User: The target is a bacterial TIR domain-containing protein.

Target sequence: MNYKVFISHKKEDEEAALEIKSTLVESGVEAYLDVLDNTICGDGEKLTNHIKEKIRECTDIIVVLSEKTKFSWWVPFEIGMASQKDMPIANYLLNTQALPDYLEYWPRLKNKMDVKKYVETRKSIASKIVNERAFGTPIQFSNTISETQRFYSELKKKL

Starting minibinder: SKAFLRKFKNKFLKEMKEERDEYKKKIEENGGDGDVTEEDFEKYFMSDEEMKEFKKAFLKFLQ

Predicted structure:
């Protein structure tokens, strides 16, 4: 699997996004910054089109959030649209503040180590699925939960 | 599923509005000084009109 992680962030959170990108690249994962400016965030059609184009390109999204940006207009669109495609999503919170309740379903990353755990777990789940198909593991169990749901379950154990 | 995403949207709007109301109280108490400013309020929270547009747009992508 060729991983392409997009790091969605507001301009003010760019330094954290760059650190996440550096960590992903060190782990052998292709990563891109996606800055969300006020022109896009203030226009629902432009925002929706932007996210649709990104989802066509990426395999994963990491959403960078701070105390000031965690309730930004674009966040529920990003996460909602990606979730509709069953795409892996994680939230990277810059502060020690609690994760907002509306985000509780998705994994929370707090630091560089958590980003490494994200990559390790992502690759581990992909390998397990390849082995299950190669060795005839019953698909019935896999059909009740998706690969992304398995990934979230395993990742949350390590965070 | 559409039901999950509707609940997600409702949770977001409820929490955002609660935080918006608390932030506005702090501005009124402090006159917009320090870390709690009118400019940040307008930048990071939706107005009631923006919430209407948000709800419309969110419903459309659920289809």

All structures and binding effects here are computational predictions, with no experimental measurements behind them.

Explain how F8L+K11L changes binding to the target.

Model: It is predicted to boost binding greatly, and this variant becomes the template. In the binder's first helix, L8 keeps the phenylalanine's contacts with target I79 and W106 but lets go of P76 and Y102. L11 still rests against target Y102, though the lysine's salt bridge to E104 is gone. Leucines may fit this hydrophobic patch more comfortably, but neither substitution can be credited alone.

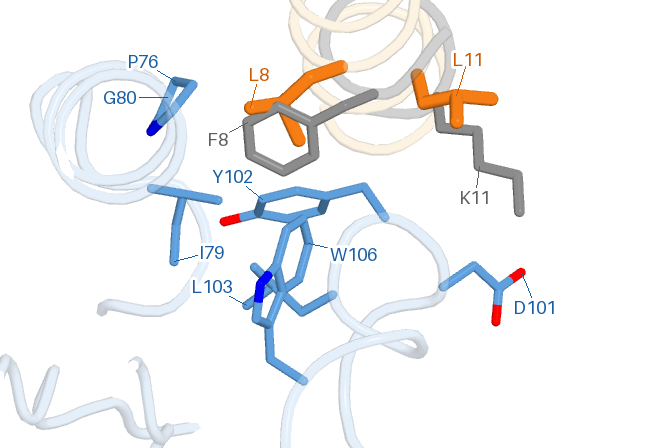
F8L+K11L near target P76, I79, Y102 and W106, with old side chains in gray, new ones in orange and target residues in blue. Dashes in these pictures mark polar contacts in a single prediction; the discussion ignores those that don't recur across predictions.

User: Assess whether the F12R+E19R variant is likely to gain or lose affinity.

Model: Likely to lose a great deal, with no reliable bound arrangement predicted. In the template, binder F12 nestles among target F71, P76 and Y102, and binder E19 forms a salt bridge with target K70. The arginines would put a charge into a hydrophobic cluster and turn an attraction into a repulsion, and either could explain the loss.

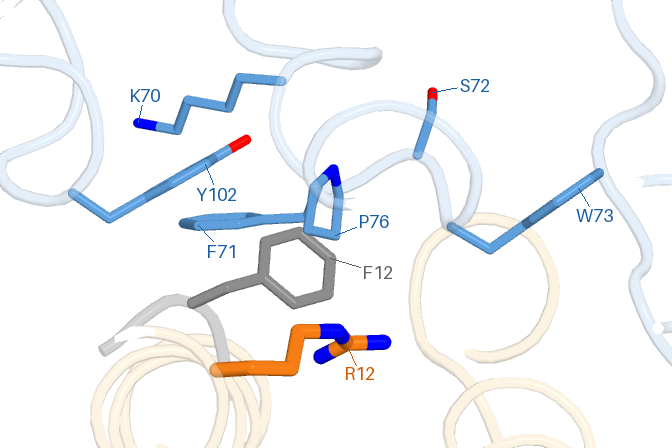
F12R, with the variant laid onto the earlier design's pose, near target F71, W73, P76 and Y102.

User: Suppose A57N+F58Y were introduced into the binder. What would happen to its binding?

Model: It would be expected to improve, so this is the new template. Both positions lie in the binder's third helix. Y58 preserves the ring's packing against target P76 and F77 and adds a hydrogen bond to the P76 backbone. A57 sat against target G44 and F77, whereas N57 only grazes F77. The added hydrogen bond is a plausible source of the gain, although no variant isolates it.

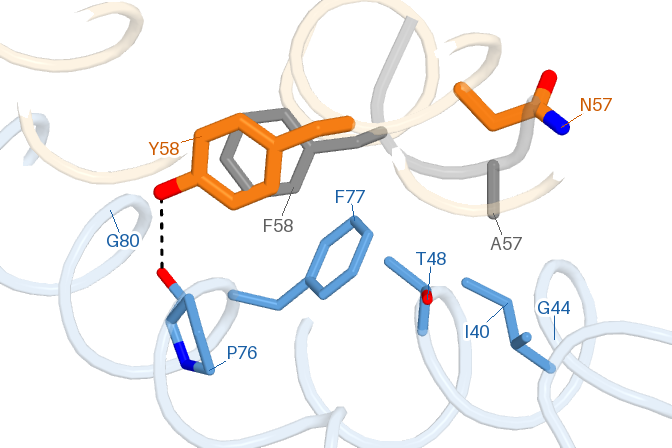
A57N+F58Y near target G44, P76 and F77.

User: Answer with up, down or flat: how does E19L+L62R affect binding?

Model: Sharply down in the prediction, which finds no dependable pose. L19 cannot make the glutamate's salt bridge to target K70. Near the binder's C-terminus, L62 lay against target F77, G80 and M81, a nonpolar surface that probably suits arginine poorly. Both replacements tried at position 19 remove its negative charge, but each comes with another suspect.

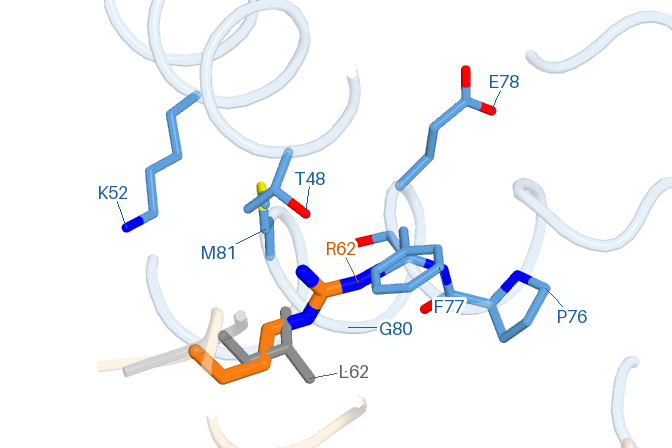
L62R near target K52, F77, G80 and M81.

User: How does Y44D+Y58S change binding?

Model: It is predicted to erode binding severely, and the complex can no longer be modelled with confidence. Y44, in the binder's second helix, lay against target K10, E12, K68 and T69 and hydrogen bonded to E12. Aspartate would offer less surface and could repel E12. S58 retains a hydroxyl, but lacks the ring that covered target P76 and F77 and is probably too short to reach the same backbone partner.

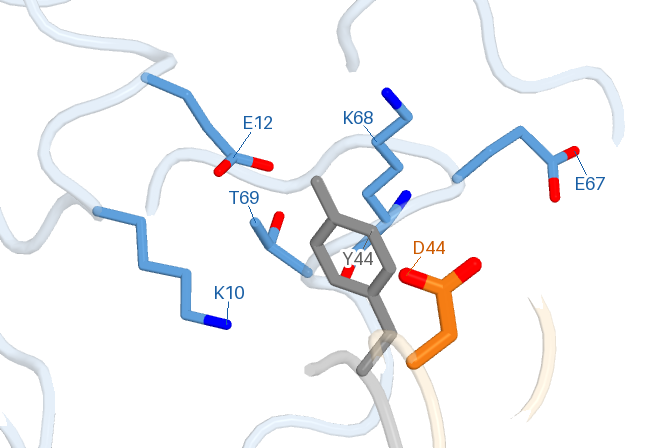
Y44D near target K10, E12, K68 and T69.

User: Is E50D+F61Y likely to gain or lose affinity?

Model: Likely neither; predicted affinity holds about level, and the template stays as it is. Binder D50 touches target I40 and C41 just as the glutamate did. Binder Y61 reproduces the phenylalanine's contacts with target G44, E45, T48 and F77, along with its backbone hydrogen bond to K52. These conservative substitutions seem tolerated, and the extra hydroxyl finds no new partner.

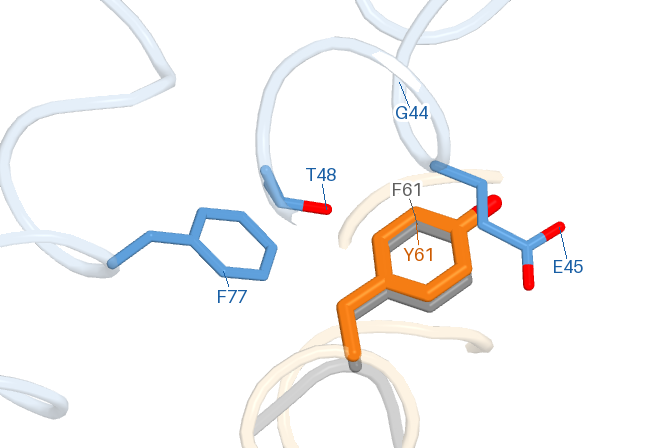
F61Y near target G44, E45, T48 and F77.

User: What would happen with E53F+F61K?

Model: Binding would be expected to weaken a lot. Binder F53 trades the glutamate's contacts with target I40 and C41 for G44, E45, W73 and F77. Binder K61 gains a salt bridge with target E45 but loses G44 and the backbone hydrogen bond to K52. Farther away, the binder's E19 loses its salt bridge to target K70, and its Y44 loses the hydrogen bond to target E12. The new contacts apparently fail to make up for the missing ring at 61 and these wider disturbances.

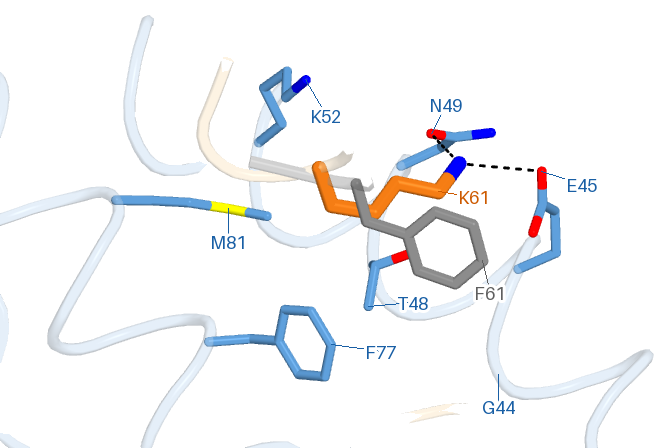
F61K near target G44, E45, T48, K52 and F77.

User: Up, down or flat for F4Y+F12R?

Model: Far down, as computed, with no trustworthy placement of the binder. Its F4 rested on target W106, something tyrosine could in principle also do. Its F12 was surrounded by target F71, W73, P76 and Y102. Both variants carrying R12 lose their pose, which suggests that a charge is unwelcome in this cluster, though F12R never appears alone.

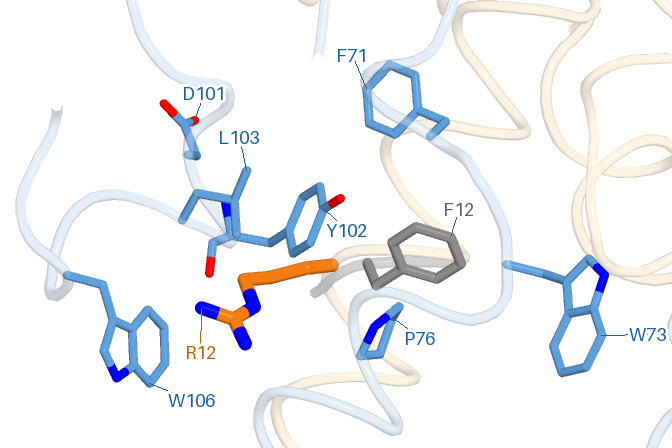
F12R, with the variant superposed on the earlier design's pose, near target F71, W73, P76 and Y102.

User: Briefly, what does E15I+F54Y do to binding?

Model: It is expected to erode binding. Binder E15 hydrogen bonded to the backbone of target D101 and Y102, despite sitting close to D101's negative charge. I15 removes that repulsion and touches target F71, D101 and Y102, but its side chain cannot hydrogen bond. Binder Y54 gains a hydrogen bond to the target's W73 backbone while losing contact with P76. The lost interactions may be worth more than the new ones.

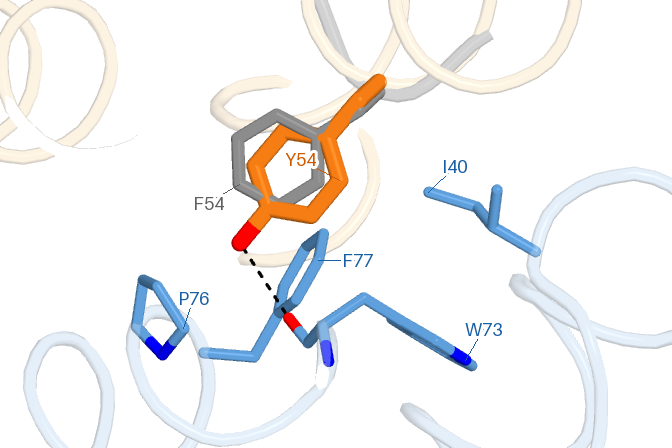
F54Y near target I40, W73, P76 and F77.

User: Would L8F+K43E be likely to gain or lose affinity?

Model: Likely to lose heavily, going by the prediction. Restoring binder F8 adds target P76 and G80 to the leucine's contacts with I79, Y102 and W106, so touching more residues is no guarantee of improvement. Binder K43 lay against target K10, whereas E43 sits near the like charge of target E12. The salt bridges from binder E19 and D40 to target K70 and K68 also disappear. Repulsion, an oversized ring at 8, or both could be responsible.

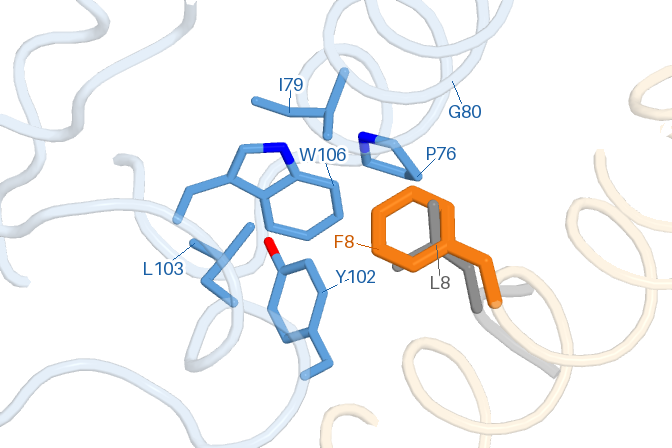
L8F near target P76, I79, G80, Y102 and W106.

User: Suppose the binder carried F54W+F61I. What then?

Model: Its modelled binding would weaken. Binder W54 stays on target W73, P76 and F77 and hydrogen bonds to the W73 backbone, but leaves I40. Binder I61 keeps target T48 and F77 and reaches M81, while giving up G44, E45 and the backbone hydrogen bond to K52. As with Y54, a new hydrogen bond does not bring a net gain. A bulkier ring at 54 or the absence of one at 61 may spoil the fit.

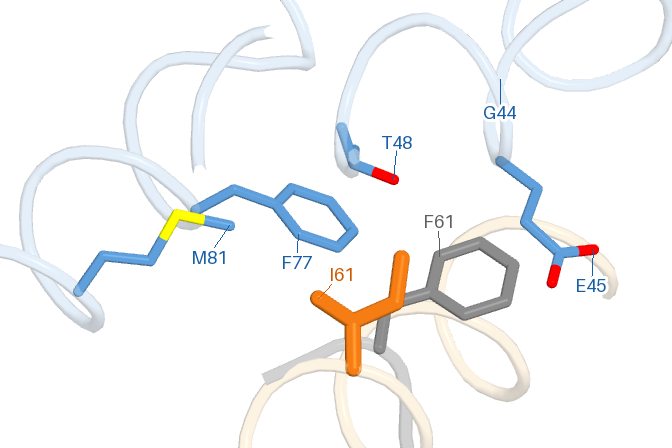
F61I near target G44, E45, T48, F77 and M81.

User: Is K9M+E28D up, down or flat?

Model: Up, according to the prediction, and this variant takes over as the template. Both positions are in the binder's first helix, and neither makes a lasting contact with the target before or after. Elsewhere, binder F61 shifts from target G44 and E45 toward G80, M81 and Q84, and binder F54 leaves target I40. An indirect effect on the binder's shape is possible, but the contacts do not explain the gain.

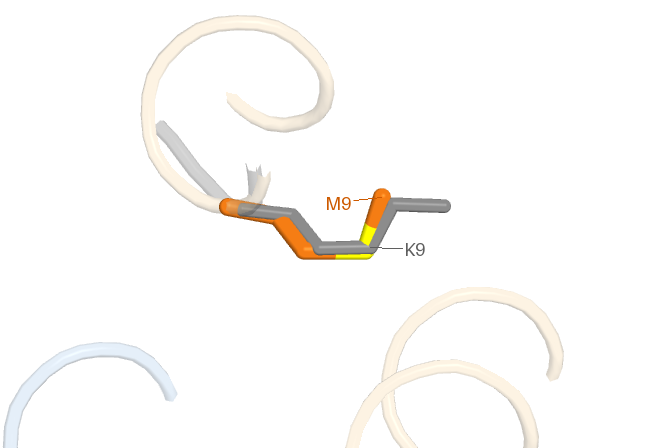
K9M, with no target residue close enough to be drawn.

User: Explain how E50Y+F54N changes binding.

Model: It is predicted to erode binding badly, leaving no convincing complex. Binder F54 covered target W73, P76 and F77, and a small polar asparagine would probably leave that hydrophobic surface poorly filled. Binder E50 sat beside target I40 and C41, where aspartate seemed acceptable but the much larger tyrosine might crowd.

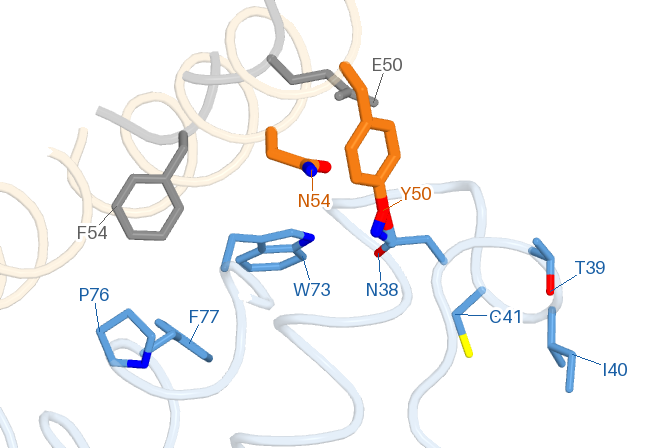
E50Y+F54N near target I40, C41, W73, P76 and F77.

User: Assess the likely effect of F4V+L11I on affinity.

Model: It is expected to lose affinity. Binder F4 leaned on target W106, but V4 has no persistent partner, presumably because it is too short. Binder I11 still touches target Y102 as the leucine did. The missing aromatic contact is the more visible cost, although isoleucine and valine are also less favorable in helices than leucine. A new salt bridge from binder K60 to target E45 does not appear to compensate.

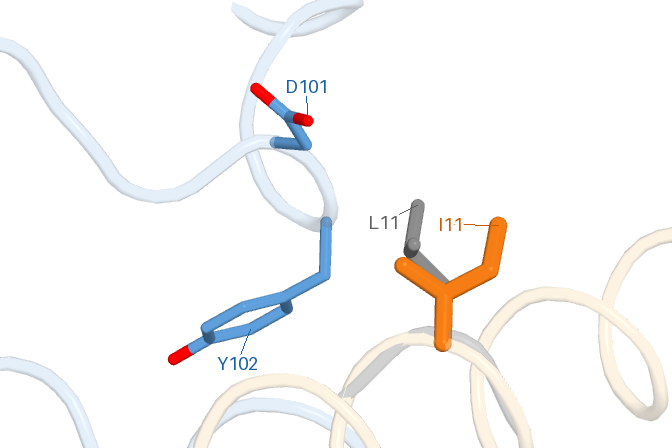
L11I near target D101 and Y102.

User: If L8V+D40I were introduced, what would happen?

Model: Binding is predicted to weaken. Binder V8 reaches only target W106, losing I79 and Y102. Binder I40 merely brushes target K68, with which the aspartate formed a salt bridge, and the bridge from binder K43 to target E12 goes too. Alongside the phenylalanine results, this suggests that leucine is a good size for position 8, though every comparison includes a second substitution.

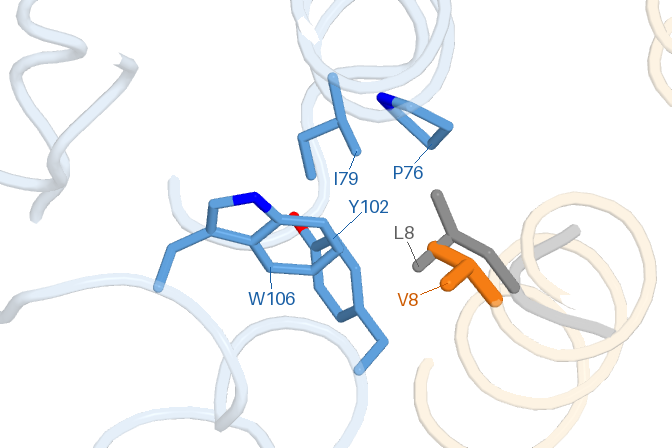
L8V near target P76, I79, Y102 and W106.

User: Up, down or flat with L11F+M16F?

Model: Steeply down in the model, with the binder's position left uncertain. Binder L11 lay against target Y102, and binder M16 against target F71. Pairing aromatic rings can be favorable, but rigid, bulky phenylalanines may not fit where these more adaptable side chains did. Without a reliable pose, that crowding remains a guess.

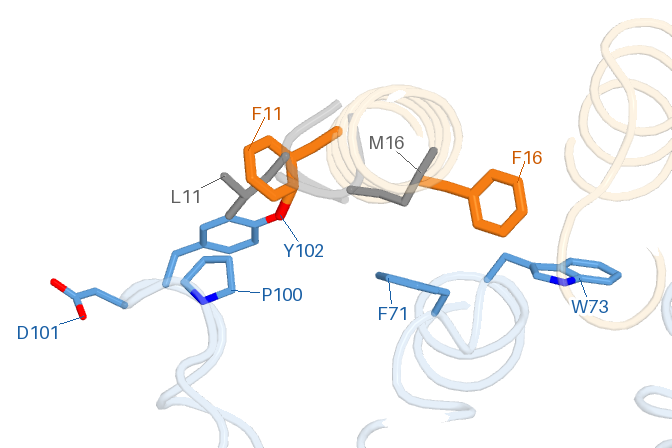
L11F+M16F near target F71, W73 and Y102.

User: How does L5D+E15L change binding?

Model: It is expected to erode binding drastically, and no credible pose emerges. Binder L5 lay over target G80, where aspartate would bring a charge against a nonpolar spot. Binder L15, like I15 earlier, cannot supply the glutamate's hydrogen bonds to the backbone of target D101 and Y102. Both results fit a need for that polar side chain, although L5D may account for much of this loss.

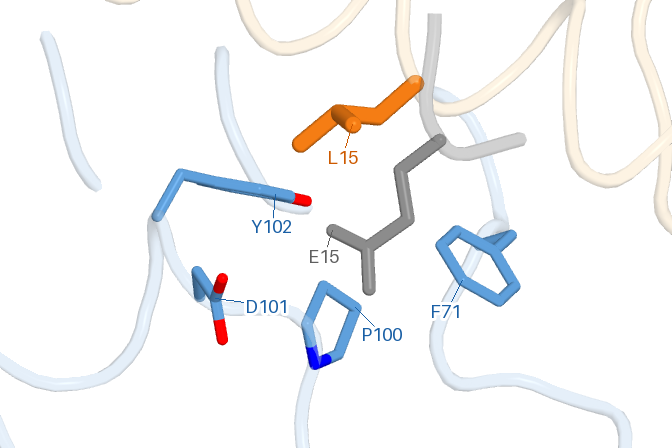
E15L near target F71, P100, D101 and Y102.

User: Which design is best overall, and what does this target want from a binder?

Model: The best carries F8L+K11L+A57N+F58Y+K9M+E28D. It is predicted to bind far better than the starting design, with a confidently modelled interface.

Final sequence: SKAFLRKLMNLFLKEMKEERDEYKKKIDENGGDGDVTEEDFEKYFMSDEEMKEFKKNYLKFLQ

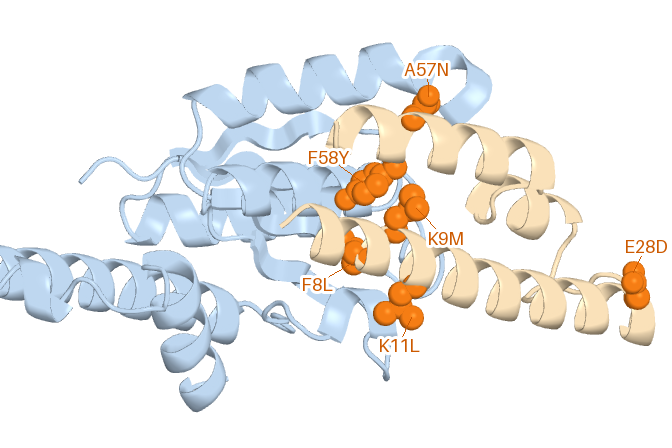
The whole final complex, with the target in pale blue, the binder in pale orange and side chains that differ from the start as orange spheres.

Since the substitutions come in pairs, preferences at single positions are inferences. The predictions favor well-fitted hydrophobic side chains on the binder's first helix: F4 on target W106, L5 on G80, L8 against I79, Y102 and W106, L11 on Y102, F12 among F71, W73, P76 and Y102, and M16 on F71.

On the third helix they favor aromatic rings around target F77: binder F54, Y58 with its hydrogen bond to the target's P76 backbone, and phenylalanine or tyrosine at 61.

Around this core they favor matched polar partners. Binder E15 bonds to the backbone of target D101 and Y102, binder E19 and D40 pair with target K70 and K68, and binder K43 and Y44 engage target E12. The binder's M9 and D28 accompany a gain without steady contacts of their own.

The predictions argue against charges at binder positions 5, 12, 61 and 62, acids facing target E12, and smaller side chains at 4, 8, 54 and 58. They also discourage extra bulk at 8, 11, 16 and 54, and trading the polar partners for hydrophobic residues.